Biochemist: The target is the ribonuclease P protein component: MPGIFGFPKKYRLRKKKEFDYVFKNGKRISGRGLVCYWLEDESMGYKLGIVVPRKVGCAVVRNRIKRYIREYYRLHRPFFKKVGALIVVARPQVGEWTHREIDAELDSLLKQEGILDG

The starting minibinder is: MSKEELVKEAAKLIEEAYKEGNKDKMLKIAVKALKELGMSEEEINELAEFIAEKGNEEAMQYLLVMLYFMGGPPEVSPEDFEDILNQ

All structures and binding effects here are predictions, so experiments might show something different.

The first trial makes the binder replacements Glu43→Asp, Glu58→Ser, Tyr62→Trp and Val76→Tyr. Glu43 forms a salt bridge with target Lys16, Glu58 lies against target Arg28 and Tyr37, Tyr62 hydrogen-bonds to target Asp20 and touches Phe23, and Val76 grazes target Arg14. Is the variant predicted to strengthen or weaken binding?

Structural biologist: It is predicted to weaken it greatly, so the starting design stays. No reliable bound arrangement emerges, leaving no new contacts to interpret.

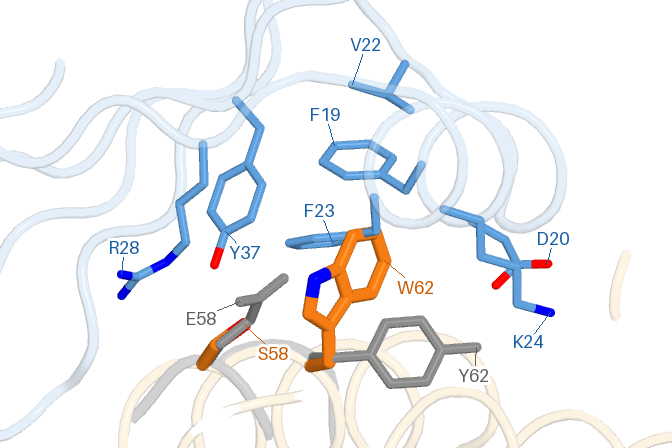
Tyr62→Trp and Glu58→Ser on the earlier pose near target Asp20, Phe23, Arg28 and Tyr37, with old side chains gray, new ones orange and target residues blue. These views use one predicted model apiece and draw its polar contacts as dashes; the text goes by what most predictions agree on, which may be fewer bonds.

Biochemist: Next come Glu15→Asp, Phe50→Lys and Gln61→Ile. Glu15 touches target Lys55, Phe50 touches target Lys24, and Gln61 hydrogen-bonds to target Arg28 and Tyr37 beside Val89. Do these damage the interface?

Structural biologist: Yes, predicted binding suffers badly, and the binder's placement becomes uncertain. Isoleucine cannot make glutamine's side-chain hydrogen bonds, and Lys50 may repel target Lys24.

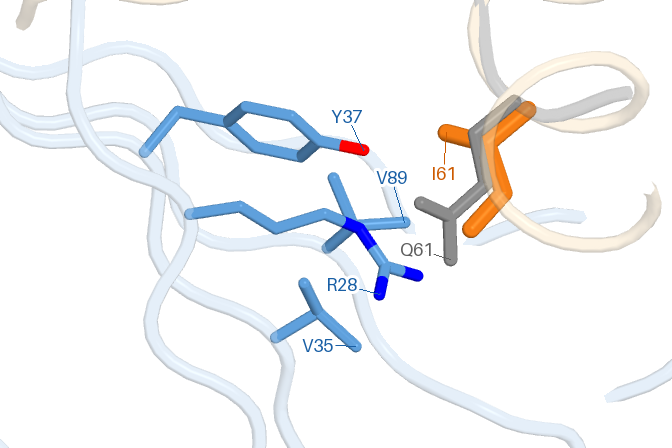
Gln61→Ile on the earlier pose, with target Arg28, Val35, Tyr37 and Val89.

Biochemist: Consider Glu46→Lys, Tyr62→His, Phe69→Tyr and Glu79→Ala. Glu46 grazes target Lys24. Phe69, on helix 4, nestles against target Arg14, Lys15, Lys16 and Phe19, while Glu79 engages target Lys66 and Arg70. How does this compare with the best design so far?

Structural biologist: It probably underperforms by a wide margin, with no dependable complex. Removing acidic side chains may be costly against such a basic surface.

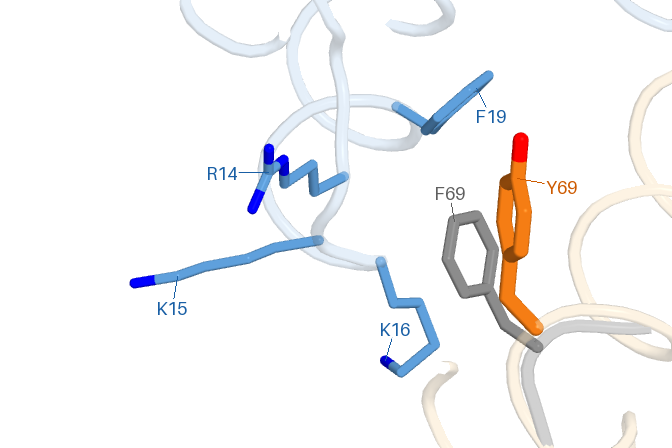
Phe69→Tyr on the earlier pose, with target Arg14, Lys15, Lys16 and Phe19.

Biochemist: What about Glu46→Asp with Val65→Leu? Val65, on helix 4, sits against target Phe19, Phe23 and Val51. Stronger or weaker?

Structural biologist: Predicted binding is far weaker, and the binder finds no clear seat. The hydrophobic patch may lack room for leucine, though this trial doesn't separate the replacements.

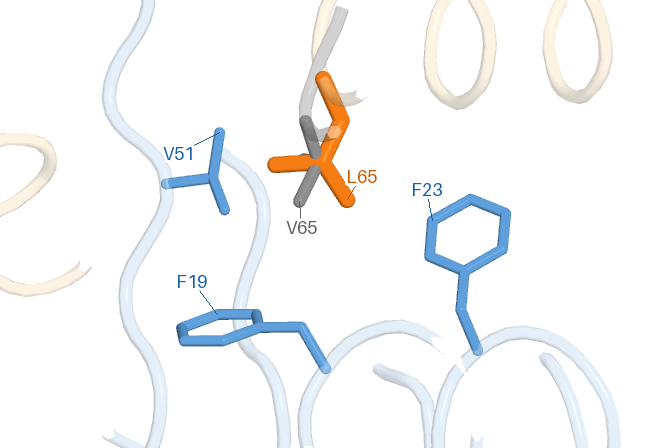
Val65→Leu with target Phe19, Phe23 and Val51.

Biochemist: Now take Glu15→Ala, Phe50→Met, Phe69→Asn and Asp80→Glu. The first three touch target Lys55, Lys24 and the Phe19 patch respectively, and Asp80 brushes target Arg12. Does the interface suffer?

Structural biologist: Yes, severely in the prediction, which gives no trustworthy geometry. Small, polar asparagine probably cannot cover the surface that Phe69 does.

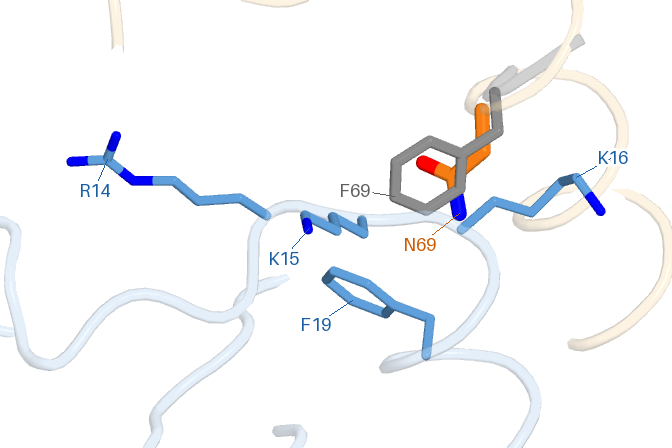
Phe69→Asn on the earlier pose, beside target Arg14, Lys15, Lys16 and Phe19.

Biochemist: How do Phe69→Met and Asp83→Gln measure up? Besides that same ring, they replace a helix 5 acid paired with target Lys66.

Structural biologist: They probably fall far short, and the docking is unresolved. Methionine stays hydrophobic, but losing the flat ring, the salt bridge or both could matter.

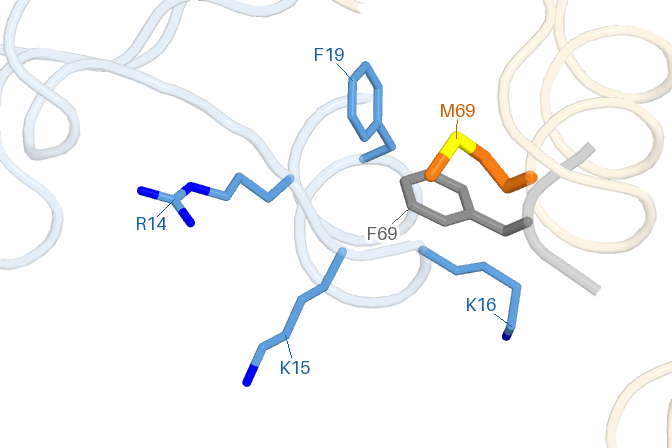
Phe69→Met with target Arg14, Lys15, Lys16 and Phe19.

Biochemist: Next are Phe69→Leu, Glu79→Val and Asn86→Trp. Glu79 pairs with target Arg70, and Asn86 rests against target Arg54 and Arg62. Is binding expected to strengthen or weaken?

Structural biologist: It is expected to weaken sharply, with no settled binding mode. Again a ring and an acid disappear together, and other hydrophobic groups apparently don't compensate.

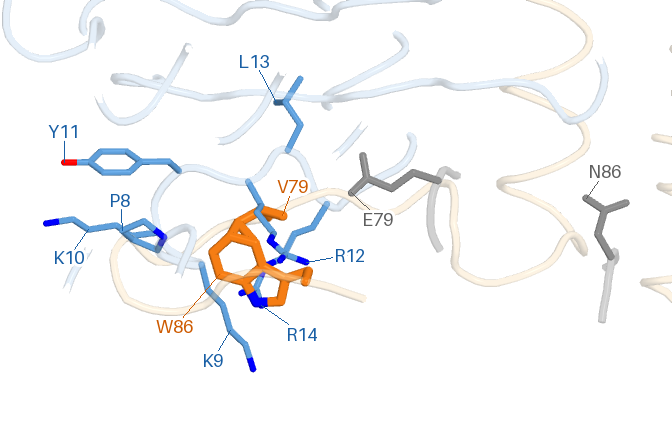
Asn86→Trp and Glu79→Val on the earlier pose, with target Pro8 through Arg14.

Biochemist: Would Lys8→Glu, Glu15→Asp, Glu43→Ile and Phe50→Lys harm the interface? Lys8 sits near the like-charged target Arg54, and the others contact target Lys55, Lys16 and Lys24 respectively.

Structural biologist: Yes, modelled binding drops steeply, and no contacts can be trusted. Any relief of repulsion at position 8 seems outweighed by the other changes.

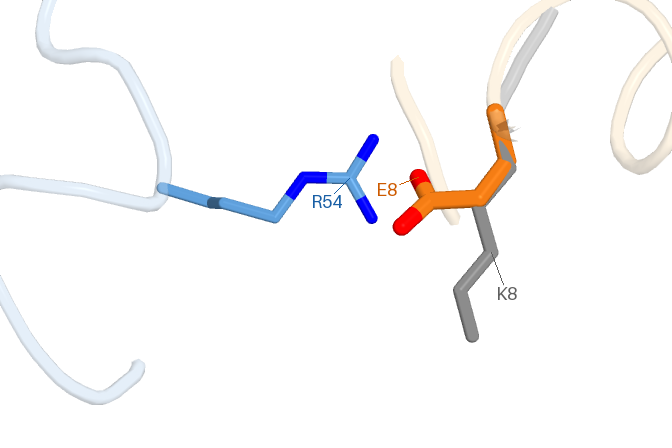
Lys8→Glu on the earlier pose, near target Arg54.

Biochemist: Evaluate Lys8→Gln with Glu15→Phe, at those helix 1 positions facing target Arg54 and Lys55.

Structural biologist: The pair probably underperforms, so the starting design still stands. Gln8 skims target Arg54, Phe15 lies against target Lys55, and binder Glu79 gains a salt bridge to target Arg12. These contacts don't explain the decline.

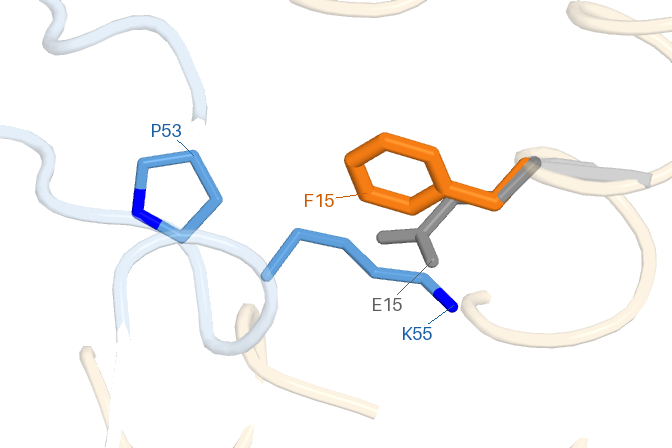
Glu15→Phe with target Pro53 and Lys55.

Biochemist: Now come Glu4→Asn, Ala11→Glu, Pro74→Asp and Asn86→Asp. Glu4 and loop residue Pro74 have no lasting target contact, Ala11 grazes target Arg54, and Asn86 touches target Arg54 and Arg62. Stronger or weaker?

Structural biologist: Predicted to be stronger, making this the best design so far. The binder shifts. Asn4 hydrogen-bonds to target Arg54, while Glu11 forms a salt bridge with that arginine and bonds to its backbone. Asp86 hydrogen-bonds to target Asn63, Asp74 stays unengaged, and binder Pro78 leaves target Phe19. Extra negative charge plausibly suits this surface, though no replacement earns the credit alone.

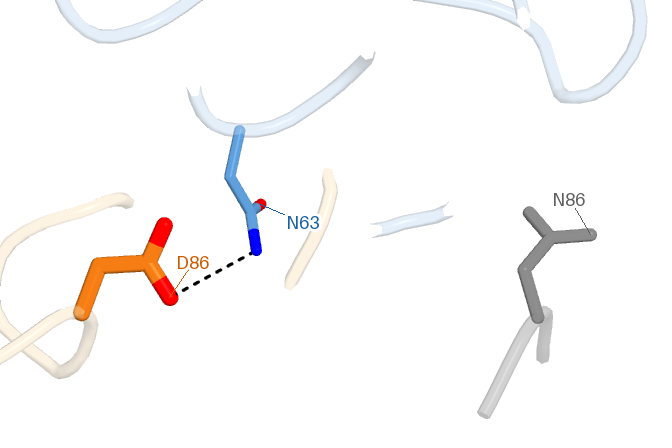
Asn86→Asp near target Asn63, with the old binder laid onto the new pose.

Biochemist: On that new design, do Glu43→Lys and Leu64→Tyr damage the interface? Glu43 pairs with target Lys16, and Leu64 just reaches target Pro53.

Structural biologist: Yes, predicted binding suffers heavily, without a credible complex. Charge reversal could turn attraction into repulsion, and tyrosine may crowd the interface.

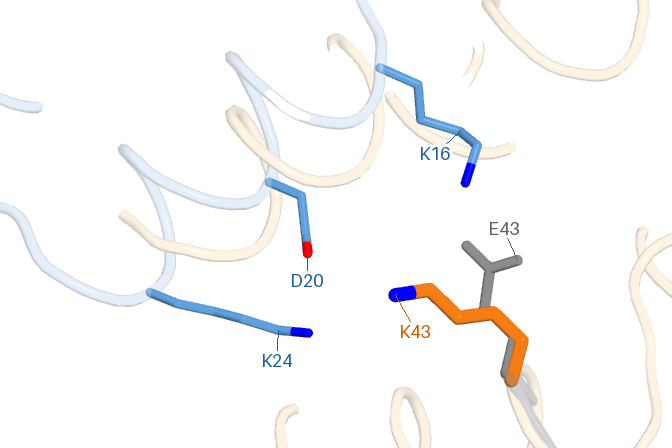
Glu43→Lys on the earlier pose, with target Lys16, Asp20 and Lys24.

Biochemist: How do Glu11→Leu, Glu15→Trp and Ile84→Val compare with the best design so far? Glu11 holds target Arg54, Glu15 touches target Lys55, and Ile84 has no persistent partner on the target.

Structural biologist: They probably outperform it, and they carry forward. The binder shifts again, with Trp15 against target Lys55. Leu11 and Val84 make no stable target contact, and Asn4 loses its hydrogen bond. Meanwhile binder Glu75, Pro78 and Glu79 settle against target Lys15, Phe19 and Ile50 respectively. Broader packing may repay the lost bonds to target Arg54, which appear dispensable.

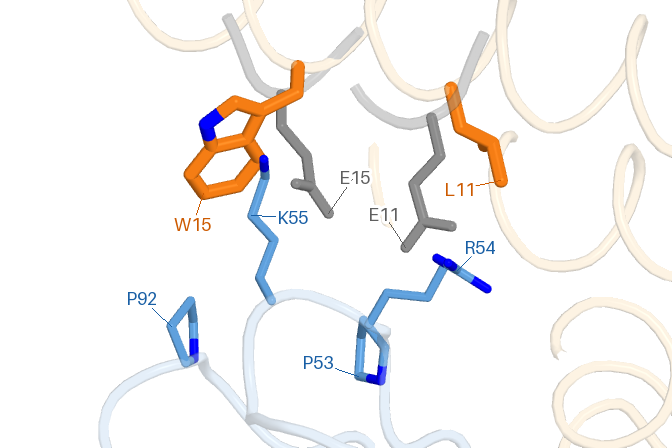
Glu11→Leu and Glu15→Trp with target Pro53, Arg54, Lys55 and Pro92.

Biochemist: Next are Phe50→Met, Glu57→Phe and Ser77→Pro. Phe50 meets target Lys24, Glu57 forms salt bridges with target Arg28 and Arg91, and Ser77 touches target Phe19. Which way does predicted binding move?

Structural biologist: Sharply down, with no convincing placement. Phenylalanine cannot balance those arginines' charge, and proline might distort the binder's loop.

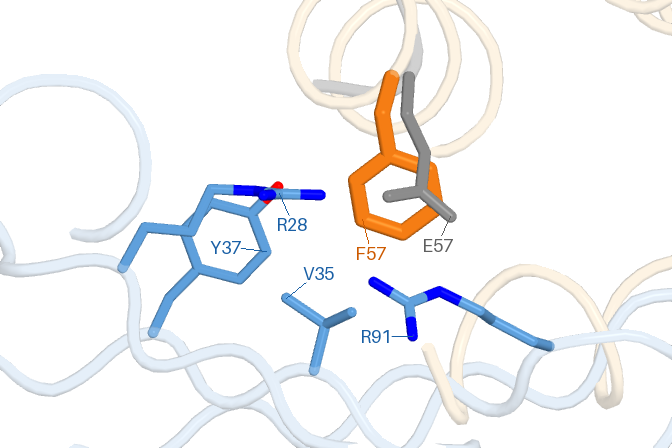
Glu57→Phe on the earlier pose, with target Arg28, Val35, Tyr37 and Arg91.

Biochemist: Can you tell whether Glu57→Asp, Glu58→Lys, Glu75→Thr and Glu82→Asp do harm? The first two adjoin target Arg28, Glu75 touches target Lys15, and Glu82 pairs with target Arg62 beside Pro53 and Arg54.

Structural biologist: Yes, binding is expected to suffer greatly, and the geometry is uncertain. Shorter acids may miss their partners, while Lys58 would bring positive charge beside target Arg28.

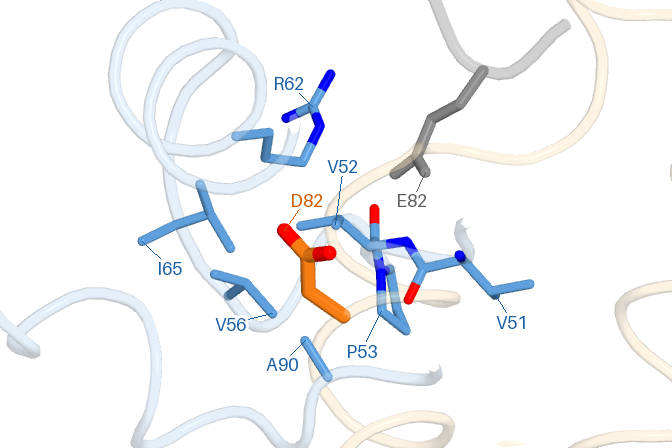
Glu82→Asp on the earlier pose, near target Val51, Pro53 and Arg62.

Biochemist: Evaluate Met70→Tyr and Glu75→Trp. Met70, on helix 4, leans on target Lys16, and loop residue Glu75 on target Lys15.

Structural biologist: This probably outperforms the best design so far and takes its place. Tyr70 keeps the contact with target Lys16, and Trp75 hydrogen-bonds through its backbone to target Arg14. Binder Asp80 gains a salt bridge with target Lys66, and Glu82's backbone bonds to target Arg54. Binder Lys8 no longer sits near that arginine, and Met66 leaves target Asp20. The gain may reflect these wider adjustments as much as either ring.

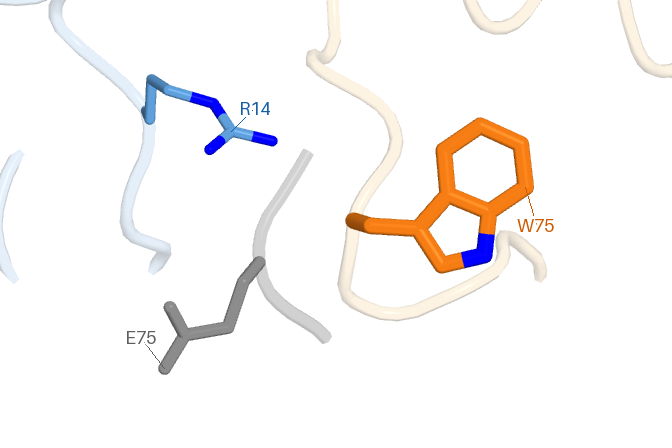
Glu75→Trp near target Arg14, with the old binder laid onto the new pose.

Biochemist: From there, take Leu64→Gln and Tyr70→Phe, whose current side chains lie against target Pro53 and Lys16 respectively. Stronger or weaker?

Structural biologist: Predicted to be weaker, so neither is kept. Both new residues retain those partners, so the contacts don't explain it. A more polar position 64 or the missing hydroxyl might be responsible.

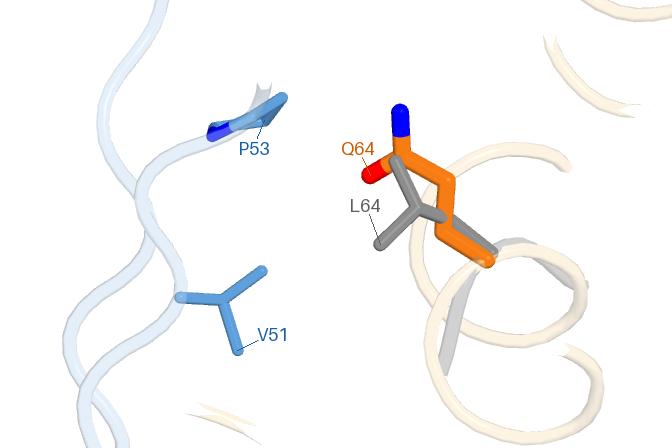
Leu64→Gln with target Val51 and Pro53.

Biochemist: Do Leu13→Lys, Trp15→Asp, Tyr70→Phe and Trp75→Glu damage the interface? Leu13 has no regular target contact, Trp15 covers target Lys55 and Pro92, and the other two meet target Lys16 and Arg14.

Structural biologist: Yes, computed binding is far poorer, with no well-defined complex. Trading tryptophans for acids may sacrifice packing, suggesting that negative charge alone isn't enough.

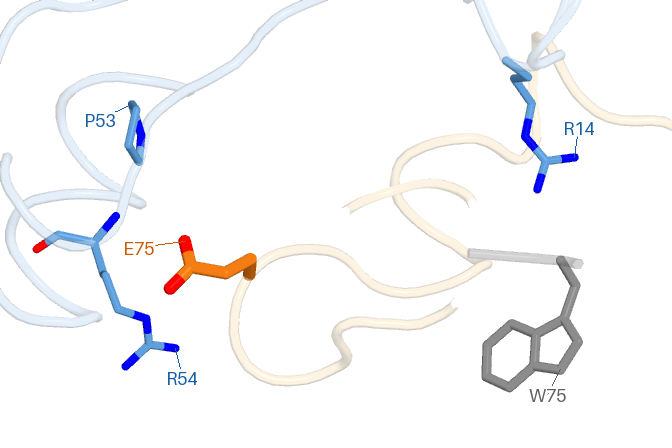
Trp75→Glu on the earlier pose, with target Arg14, Pro53 and Arg54.

Biochemist: How do Trp15→Tyr, Tyr62→Trp and Phe69→Met compare? The existing rings meet the target at Lys55 and Pro92, at Asp20 and Phe23, and around Phe19 respectively.

Structural biologist: They probably underperform badly, and the binder cannot be placed reliably. These sites may need particular shapes, and Trp62 lacks the hydroxyl that presumably bonds to target Asp20.

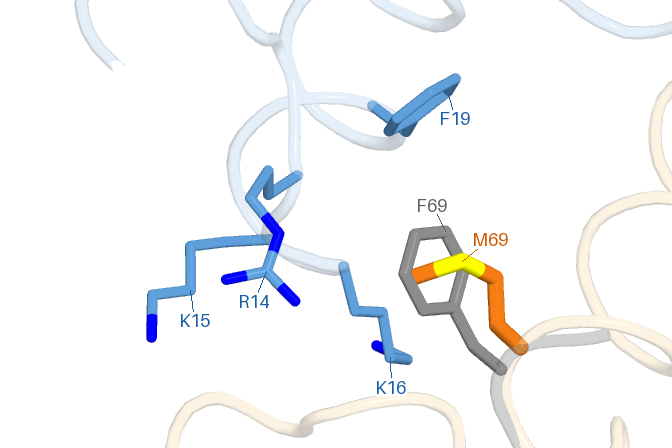
Phe69→Met on the earlier pose, beside target Arg14, Lys15, Lys16 and Phe19.

Biochemist: Consider Phe69→Asn, Pro78→Ser and Asp80→Gly. Phe69 and Pro78 both contact target Phe19, and Asp80 pairs with target Arg12 and Lys66. Is binding predicted to strengthen or weaken?

Structural biologist: To weaken greatly, leaving no dependable arrangement. The variant likely gives up both hydrophobic cover and charge pairing.

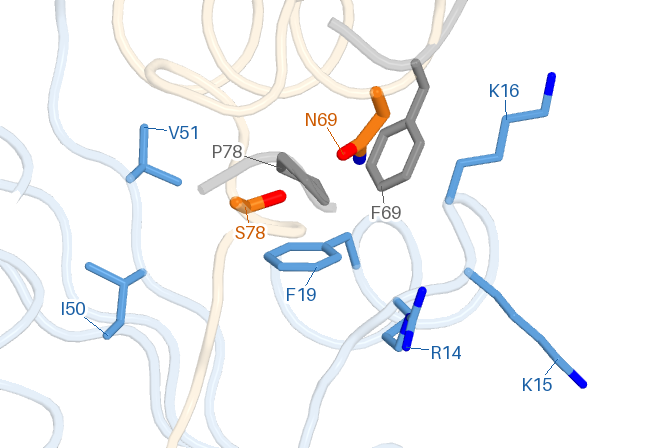
Phe69→Asn and Pro78→Ser near target Lys16, Phe19, Ile50 and Val51.

Biochemist: Which design comes out best overall?

Structural biologist: The one carrying Glu4→Asn, Ala11→Leu, Glu15→Trp, Met70→Tyr, Pro74→Asp, Glu75→Trp, Ile84→Val and Asn86→Asp. It is predicted to bind far better than the start, with a confidently modelled interface.

Its sequence is: MSKNELVKEALKLIWEAYKEGNKDKMLKIAVKALKELGMSEEEINELAEFIAEKGNEEAMQYLLVMLYFYGGPDWVSPEDFEDVLDQ

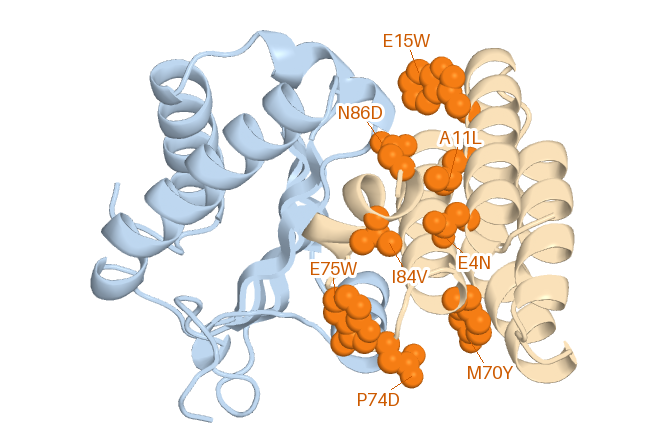
The final complex, with the target pale blue, the binder pale orange and side chains that differ from the start as orange spheres.

Biochemist: So what does this target want from a binder?

Structural biologist: The predictions favor a closely fitted hydrophobic center bordered by acids. Binder Tyr62, Val65, Phe69 and Pro78 cover the patch around target Phe19 and Phe23, with Tyr62 also bonding to target Asp20. Nearby, binder Glu57, Glu58 and Gln61 offer acidic and hydrogen-bonding groups around target Arg28, Tyr37 and Arg91. On helix 5, Glu79, Asp80, Glu82, Asp83 and Asp86 complement target Arg12, Arg54, Arg62, Lys66 and Arg70. Large aromatics at binder positions 15, 70 and 75 accompany the gains.

The predictions disfavor variants that replace binder Phe69 or Tyr62, enlarge Val65, shorten or remove the paired acids of helices 4 and 5, or put lysine opposite the target's basic residues. Since every trial combines replacements, each preference at a single position remains an inference.